# Shaping an antibody interface against the chaperone TorD

A phenylalanine on a loop, with a tyrosine beside it, is the landmark of this site on TorD, a cytoplasmic chaperone from Gammaproteobacteria. The binder is an antibody Fv. None of these antibodies has been made or assayed, so every structure and binding effect is a computed prediction.

Target: MTREEALNTAVKIVGGQTALANALSVKTGRGIRQQHIWNWLNRDGGLPAAYAPLVQSLCEEYGGSISCHDLCPEFYPMGASEPVSAN

Starting antibody: VH: QVQLQQPGADLVRPGVSVKLSCKASGYTFTLYIINWVKQRPGQGLEWIGMIQPYVDFRRLSQKFKDKATLTVDKSSSTAYMQLSSPTSEDSAVYYCARMAIETGAFDYWGQGTLVTVSA VL: DIVLTQSPASLTVSLGQRATISCRASKSLNRSGSNSLEWYQQKPGQPPKLLIYRFSNLASGIPARFSGSGSRTDFTLTINPVEADDVATYYCQQNLQLPATFGGGTKLEIK

Computed backbone of the complex, before any changes:
């Protein structure tokens, strides 16, 4: 799965590019627009690594599953920087 | 405007856990990942880990997985790092730093807390 | 983990001269035509300060006598002309992948 495919999966889980932009805008207090989502999918080579934890959490709220590794595989590699459990 | 405020020093007895604070102001605390960095006296910089304050998301370097615990208090805009079972190897300055969203650079740093683990 | 090797470990230059500091990465830092390499300045008793982000972009408030260049694995911080205020240790840092890693530092002194 490419990082663009992972972001598009997150878009589907949330219900579209505009829906994802609105949900991220609520979560962050920033004016994130559908155009930002489109640019990440088509121009910028995926989601910024700093947003990955928020998108992962948002997808979980919608009953889906997409990880920071799926969204940003180079920045969040498997095995070398695994998540630390709450316990 | 953007500030990360850390206490200047903390004297710690061996084996007694210590919790270091990093109070953020001048920006939306929950939007930005906070990184923690260790620097022993006269030594270089070593990344400990990071925390996203809005969600339960943390990453630690392998070296610090059993040493450091990262938490936040969103209501006080404060990030914490707890050092478990301190030894003389843990004597260092500990910095918190904010991660810029678009670039990932550490654009603002706290002044650091000098932790001294006494014998 | 990505290893960053800085050279030289220390550097002494005269006021008004050029200082050149090298950072070599064990893996290409290029992603989509950009390189995730930062430079920081640290003066004694102070935290690091961001100088350069994405290998060549000057951070806000940093004088134009600082510049960054390079690509993939080989990066350079140039200070020209060197001023008295530049006495510090300089670190490169990669932010391509976790764990974030730093070079060993280069101490700049003025004779």
């Amino acid at each position: 799965m490419t990082r663009e495919e992972a972001l598009n999966t997150a878009v589907k889980i949330v219900g579209g590019q505009t829906a994802l932009a609105n949900a991220l805008s609520v979560k962050t207090g920033r004016g994130i627009r559908q155009q930002h989502i489109w640019n990440w999918l088509n121009r910028d080579g995926g989601l910024p690594a700093a947003y990955a934890p928020l998108v992962q959490s948002l997808c979980e709220e919608y009953g889906g599953s997409i990880s920071c590794h799926d969204l940003c595989p180079e920045f969040y590699p498997m095995g070398a920087s695994e998540p630390v459990s709450a316990n | 405007q953007v500030q990360l405020q850390q206490p200047g020093a903390d004297l710690v007895r061996p084996g007694v856990s210590v919790k270091l604070s990093c109070k953020a102001s001048g920006y939306t605390f929950t939007l930005y990942i906070i990184n923690w960095v260790k620097q022993r006296p006269g030594q270089g910089l070593e990344w400990i880990g990071m925390i996203q304050p809005y969600v339960d998301f943390r990453r630690l370097s392998q070296k610090f997985k059993d040493k450091a615990t990262l938490t936040v208090d969103k209501s006080s805009s404060t990030a914490y790092m707890q050092l478990s079972s301190p030894t003389s190897e843990d004597s260092a300055v500990y910095y918190c730093a904010r991660m810029a969203i678009e670039t990932g650079a550490f654009d603002y740093w706290g002044q650091g807390t000098l932790v001294t683990v006494s014998a | 983990d990505i290893v960053l090797t800085q050279s030289p470990a220390s550097l002494t230059v005269s006021l008004g001269q050029r200082a050149t500091i090298s950072c070599r990465a064990s893996k290409s830092l290029n992603r989509s035509g950009s390189n995730s390499l930062e430079w920081y300045q640290q003066k004694p008793g102070q935290p690091p300060k961001l100088l350069i982000y994405r290998f060549s972009n000057l951070a806000s408030g940093i004088p134009a006598r600082f510049s960054g260049s390079g690509s993939r694995t080989d990066f350079t911080l140039t200070i020209n002309p060197v001023e008295a205020d530049d006495v510090a240790t300089y670190y490169c840092q990669q932010n391509l992948q976790l764990p974030a890693t730093f070079g060993g530092g280069t101490k700049l002194e003025i004779k």

Heavy and light chain residues carry the prefixes H: and L: and are numbered sequentially along each chain. Unprefixed residues belong to the target. Each mutant is built on, and compared with, the incumbent, the best design so far.

## 1. H:Phe57 and L:Arg31

With glutamate in place of H:Phe57 and glutamine in place of L:Arg31, predicted affinity decreases. The CDR-H2 phenylalanine lies against Pro53, Cys68 and Tyr76, whereas glutamate keeps only Pro53. In CDR-L1, glutamine removes a positive charge near Arg3 but also a hydrogen bond to the Gly45 backbone. A carboxylate probably suits the nonpolar patch poorly, though either mutation could be responsible.

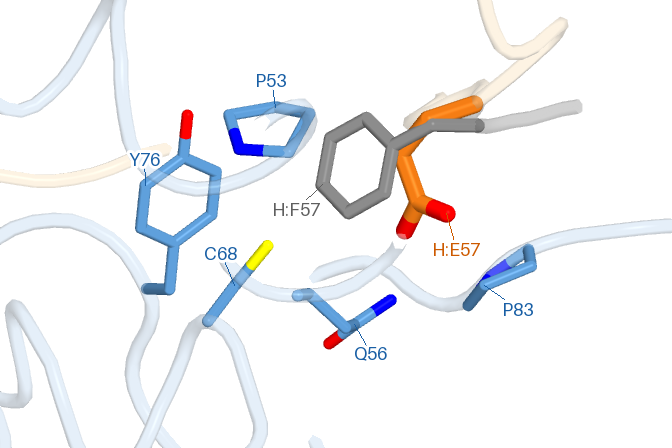
Glutamate in place of H:Phe57 near Pro53, Cys68 and Tyr76, with the old side chain gray, the new one orange and target residues blue. Dashes in these pictures mark polar contacts in a single prediction; only those that persist from model to model count as bonds in the text.

## 2. H:Gln52 and L:Arg31

Aspartate in place of H:Gln52, with glutamine in place of L:Arg31, is predicted to impair binding severely. No reliable complex emerges. Mutant 1 still docks with the same light chain mutation, so suspicion falls on aspartate, which brings charge to a CDR-H2 position facing nonpolar Pro53 and Leu54.

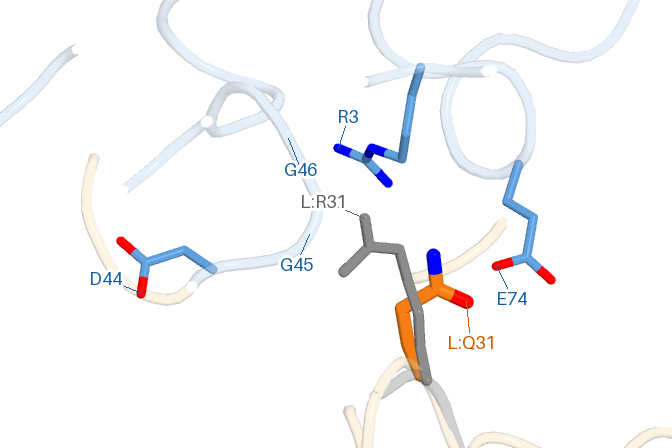
Glutamine in place of L:Arg31, overlaid on the incumbent's pose near Arg3, Gly45 and Glu74.

## 3. H:Arg59

Serine in place of H:Arg59 is predicted to be neutral. This CDR-H2 arginine rests against Ser81 and Pro83. Serine keeps the first contact and hydrogen-bonds to the Ala80 backbone, apparently an even trade. The incumbent stays.

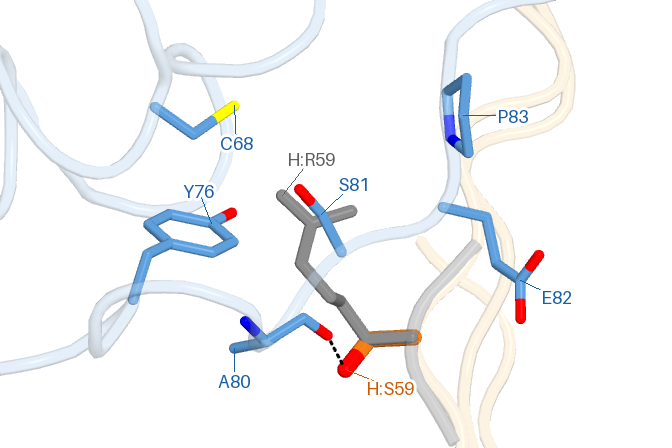
Serine in place of H:Arg59 beside Ala80, Ser81 and Pro83.

## 4. L:Leu96

Valine in place of L:Leu96 leaves computed binding about level. Both side chains only graze Glu74 and Phe75 from CDR-L3. L:Arg31 also loses its contacts with Arg3 and Gly45, which hints that together they contribute little.

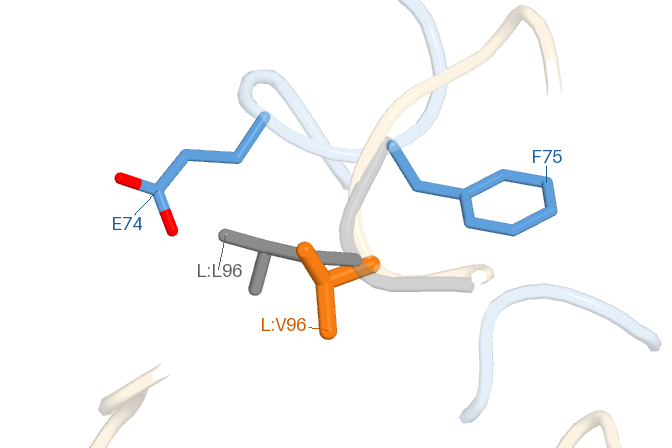
Valine in place of L:Leu96 near Glu74 and Phe75.

## 5. H:Tyr54 and H:Phe57

With aspartate in place of H:Tyr54 and glutamate in place of H:Phe57, computed binding goes down steeply. The antibody has no dependable placement. The tyrosine normally covers Lys27 and Leu54, so swapping both rings for acids plausibly strips CDR-H2 of too much hydrophobic surface.

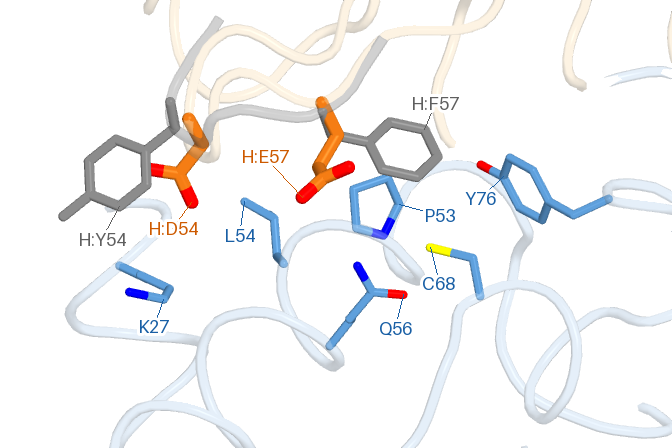
Aspartate in place of H:Tyr54 and glutamate in place of H:Phe57, overlaid on the incumbent's pose near Lys27, Pro53, Leu54 and Tyr76.

## 6. L:Leu96

Phenylalanine in place of L:Leu96 barely alters predicted affinity. The ring reaches Glu74, and L:Gln97 gains a hydrogen bond to that residue's backbone. Added contacts need not improve a design, and the leucine stays.

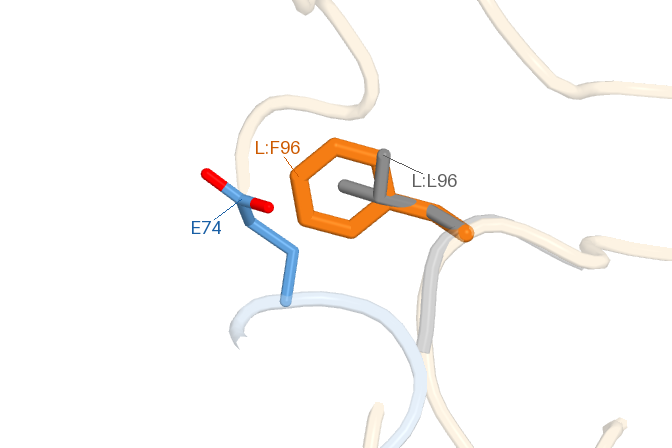
Phenylalanine in place of L:Leu96 beside Glu74.

## 7. L:Leu96 and L:Leu98

Phenylalanine in place of both L:Leu96 and L:Leu98 is predicted to be strongly deleterious. L:Leu98 sits against Phe75 and Tyr76 and forms a backbone-to-backbone hydrogen bond with Phe75. In the mutant the pose shifts, that bond moves to Glu74, and CDR-H2 loses several contacts. Since L:Phe96 alone is tolerated, the ring at L:98 is the likelier cause, perhaps through its bulk.

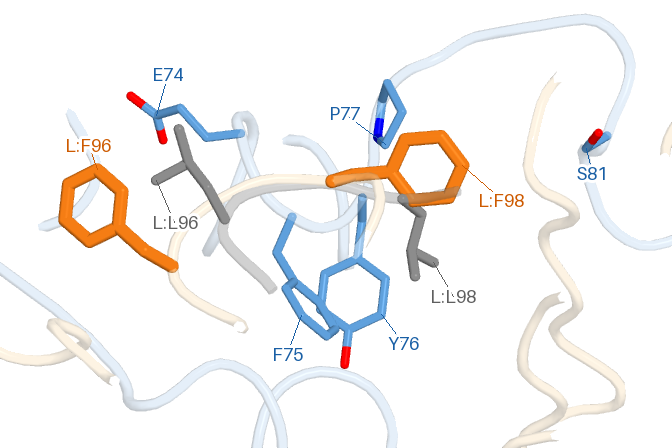
Phenylalanine in place of L:Leu96 and L:Leu98 near Glu74, Phe75, Tyr76 and Pro77.

## 8. H:Gln52

Predicted affinity decreases sharply with tyrosine in place of H:Gln52. The ring still meets Pro53 and Leu54, but H:Met50 loses Tyr76 and L:Arg31 loses its bond to Gly45. These changes hardly explain so large a drop, though crowding is possible.

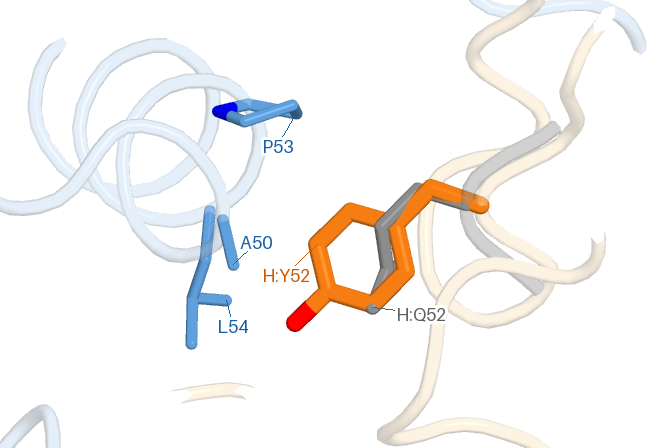
Tyrosine in place of H:Gln52 near Ala50, Pro53 and Leu54.

## 9. H:Leu31 and H:Ile33

Glutamate in place of H:Leu31 and tryptophan in place of H:Ile33 are together predicted to weaken binding greatly. The modelled complex becomes uncertain. In the incumbent's CDR-H1, the leucine touches Thr28 and Arg30, while the isoleucine skims Ala50, Pro53 and Tyr76. Tryptophan may not fit there, but the two effects cannot be separated.

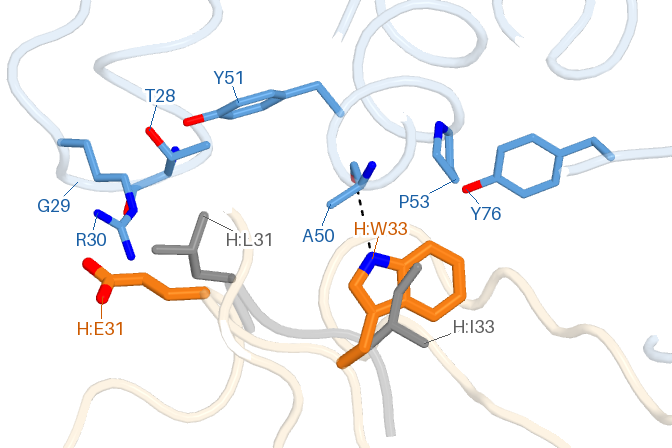
Glutamate in place of H:Leu31 and tryptophan in place of H:Ile33 near Thr28, Arg30, Ala50 and Pro53.

## 10. H:Asp56 and H:Phe57

With asparagine in place of H:Asp56 and tyrosine in place of H:Phe57, predicted affinity increases. Tyrosine preserves the contacts with Pro53, Cys68 and Tyr76, and H:Arg59 now reaches Tyr76 too. The aspartate only brushes Ala86, and asparagine has no lasting partner. The gain could come from the lost charge, the added hydroxyl or both. This mutant becomes the incumbent.

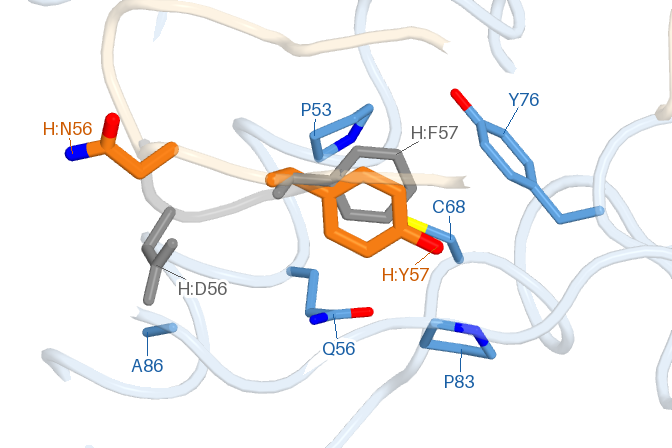
Asparagine in place of H:Asp56 and tyrosine in place of H:Phe57 near Pro53, Cys68, Tyr76 and Ala86.

## 11. H:Thr28 and H:Ile33

Leucine in place of H:Thr28, with lysine in place of H:Ile33, sends computed binding far down. No trustworthy pose is found. The threonine scarcely meets the target, whereas the isoleucine now contacts Ala50. Burying a lysine charge there seems the likelier problem.

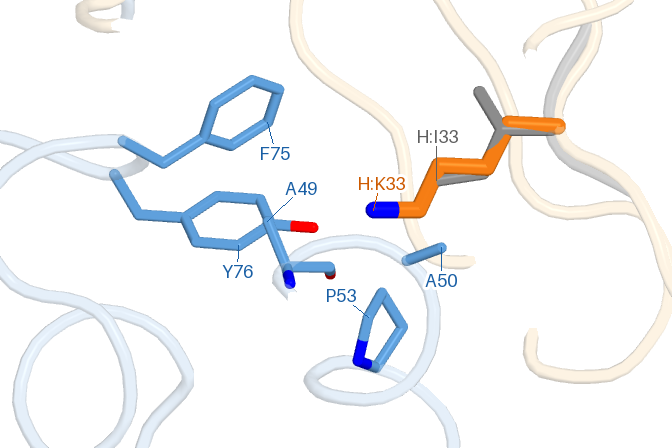
Lysine in place of H:Ile33, overlaid on the incumbent's pose near Ala50, Pro53, Phe75 and Tyr76.

## 12. H:Tyr57 and L:Arg31

Methionine in place of H:Tyr57, with leucine in place of L:Arg31, is predicted to impair binding. Methionine holds Pro53 and Tyr76 but misses Cys68, while leucine keeps the arginine's contact with Glu74. A ring may cover the patch better than a flexible chain, although here, as in mutant 1, L:Arg31 changes too.

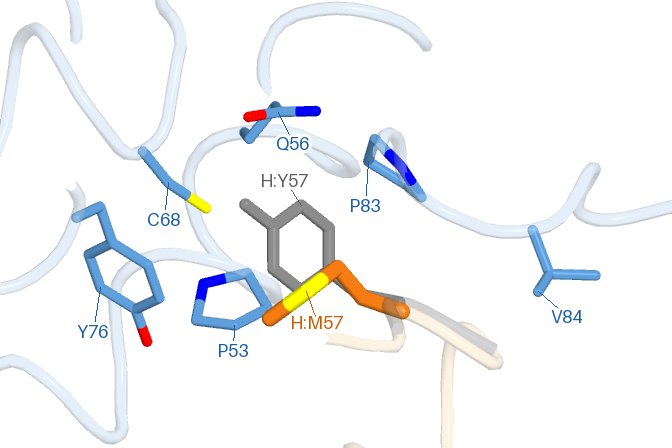
Methionine in place of H:Tyr57 near Pro53, Cys68 and Tyr76.

## 13. H:Arg58

Isoleucine in place of H:Arg58 is predicted to be neutral. This CDR-H2 arginine only skirts the target's C-terminal tail, and isoleucine makes no persistent contact. The position appears peripheral, and the arginine stays.

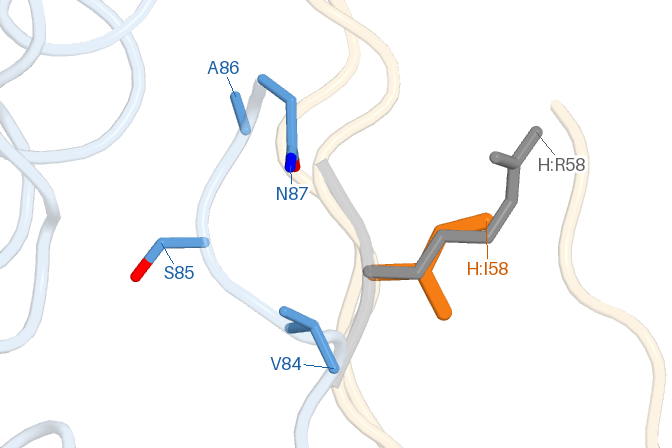
Isoleucine in place of H:Arg58 near Ser85, Ala86 and Asn87.

## 14. H:Met99 and H:Ile101

With glutamate in place of H:Met99 and valine in place of H:Ile101, predicted affinity falls a long way. The complex cannot be modelled reliably. In the incumbent, these CDR-H3 residues cover Ala50, Tyr51 and Phe75. Adding charge while trimming hydrophobic bulk plausibly undermines that packing.

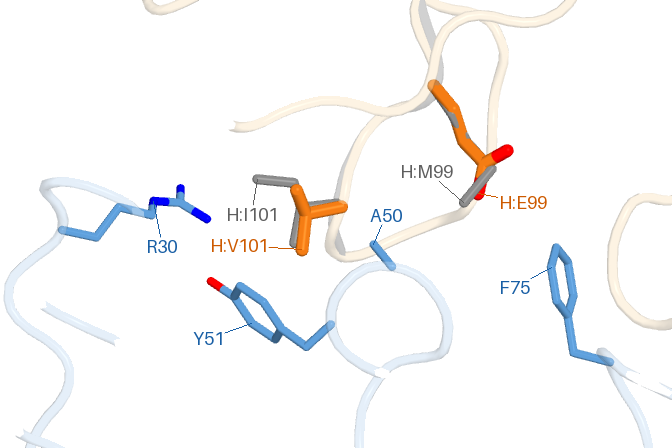
Glutamate in place of H:Met99 and valine in place of H:Ile101, overlaid on the incumbent's pose near Ala50, Tyr51 and Phe75.

## 15. H:Val55 and L:Leu96

Tyrosine in place of both H:Val55 and L:Leu96 is predicted to be highly deleterious. No convincing arrangement results. The CDR-H2 valine nestles against Pro53, Leu54 and Ser57 on a helix, where a ring may lack room. That is the likelier explanation, since L:96 accepts phenylalanine in mutant 6.

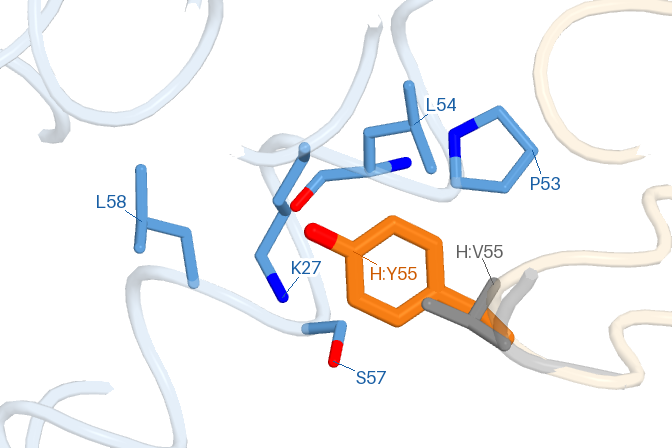
Tyrosine in place of H:Val55, overlaid on the incumbent's pose near Pro53, Leu54 and Ser57.

## 16. H:Val55 and H:Arg59

Computed binding goes down with threonine in place of H:Val55 and phenylalanine in place of H:Arg59. Threonine, similar in shape but polar, loses Pro53. Phenylalanine touches Pro77 and Ala80 but gives up the arginine's Tyr76 contact and its hydrogen bond to the Pro77 backbone. Either loss could matter.

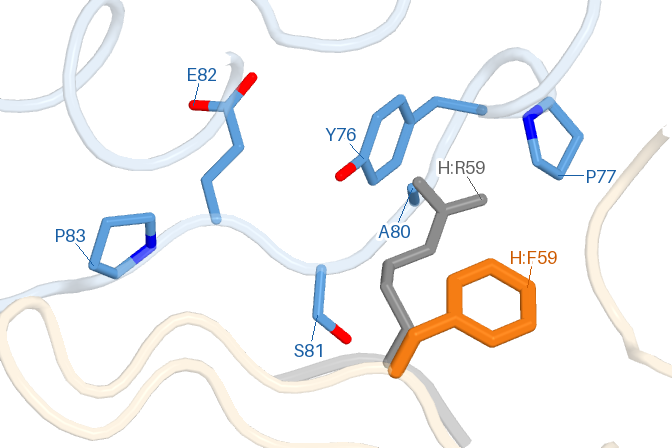
Phenylalanine in place of H:Arg59 near Tyr76, Pro77 and Ala80.

## 17. H:Tyr54

Leucine in place of H:Tyr54 is predicted to strengthen binding. Both side chains meet Lys27 and Leu54, so the contacts do not account for the gain. A smaller aliphatic group may simply sit better against the target's leucine and the lysine's hydrocarbon stem. This mutant becomes the incumbent.

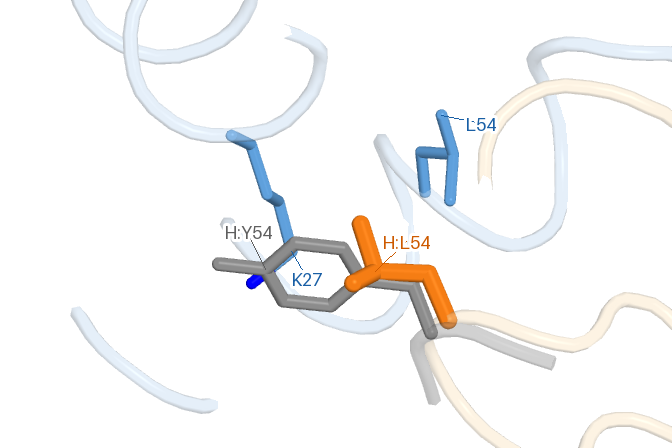
Leucine in place of H:Tyr54 beside Lys27 and Leu54.

## 18. H:Leu31 and H:Tyr32

Tyrosine in place of H:Leu31, with arginine in place of H:Tyr32, is predicted to improve binding. Where leucine touches Thr28 and Arg30, the new ring spans Lys27, Thr28 and Gly29. Arginine hydrogen-bonds to the Thr28 backbone from a previously idle position. H:Glu102 gains a hydrogen bond to Tyr51, while H:Met99 loses Ala50 and Phe75. A better fit of CDR-H1 to this helix end is plausible, and both mutations are kept.

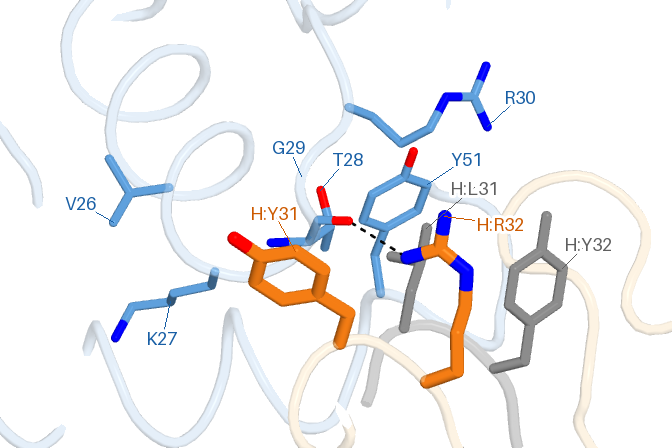
Tyrosine in place of H:Leu31 and arginine in place of H:Tyr32 near Lys27, Thr28, Gly29 and Arg30.

## The resulting antibody

Mutant 18 is the best overall, with a confidently modelled interface and predicted binding far better than at the start. It carries H:Tyr31, H:Arg32, H:Leu54, H:Asn56 and H:Tyr57.

Final antibody: VH: QVQLQQPGADLVRPGVSVKLSCKASGYTFTYRIINWVKQRPGQGLEWIGMIQPLVNYRRLSQKFKDKATLTVDKSSSTAYMQLSSPTSEDSAVYYCARMAIETGAFDYWGQGTLVTVSA VL: DIVLTQSPASLTVSLGQRATISCRASKSLNRSGSNSLEWYQQKPGQPPKLLIYRFSNLASGIPARFSGSGSRTDFTLTINPVEADDVATYYCQQNLQLPATFGGGTKLEIK

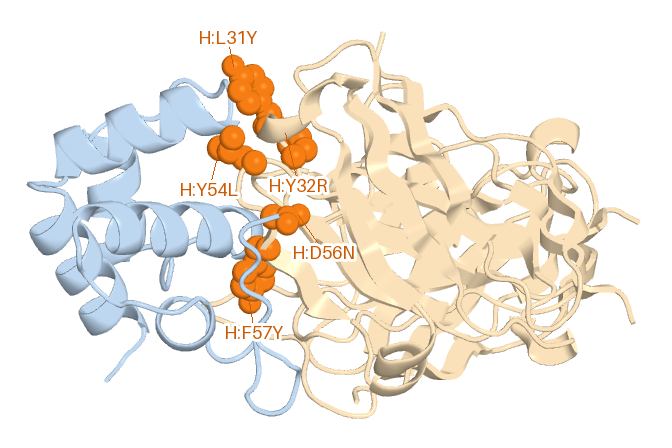
The final complex, with the target pale blue, the antibody pale orange and side chains that differ from the start as orange spheres.

## What this target wants

The predictions favor a largely nonpolar CDR-H2 over Pro53, Leu54, Cys68 and Tyr76: leucine at H:54, compact valine at H:55 and an aromatic ring at H:57, with glutamine kept at H:52 and asparagine accompanying tyrosine at H:56 and H:57. They also favor retaining L:Leu98 against Phe75 and Tyr76, and hydrophobic H:Ile33 and H:Ile101 around Ala50.

Polar contacts border this core. H:Arg32, paired with H:Tyr31, binds the Thr28 backbone in the model, and H:Glu102 forms a salt bridge with Arg30. L:96 and H:58 appear tolerant, and H:59 accepts serine.

The predictions argue against new charges in the nonpolar core and against large rings at H:33, H:52, H:55 or L:98. Of these warnings, only the ring at H:52 rests on a single mutation; the rest are inferred from pairs.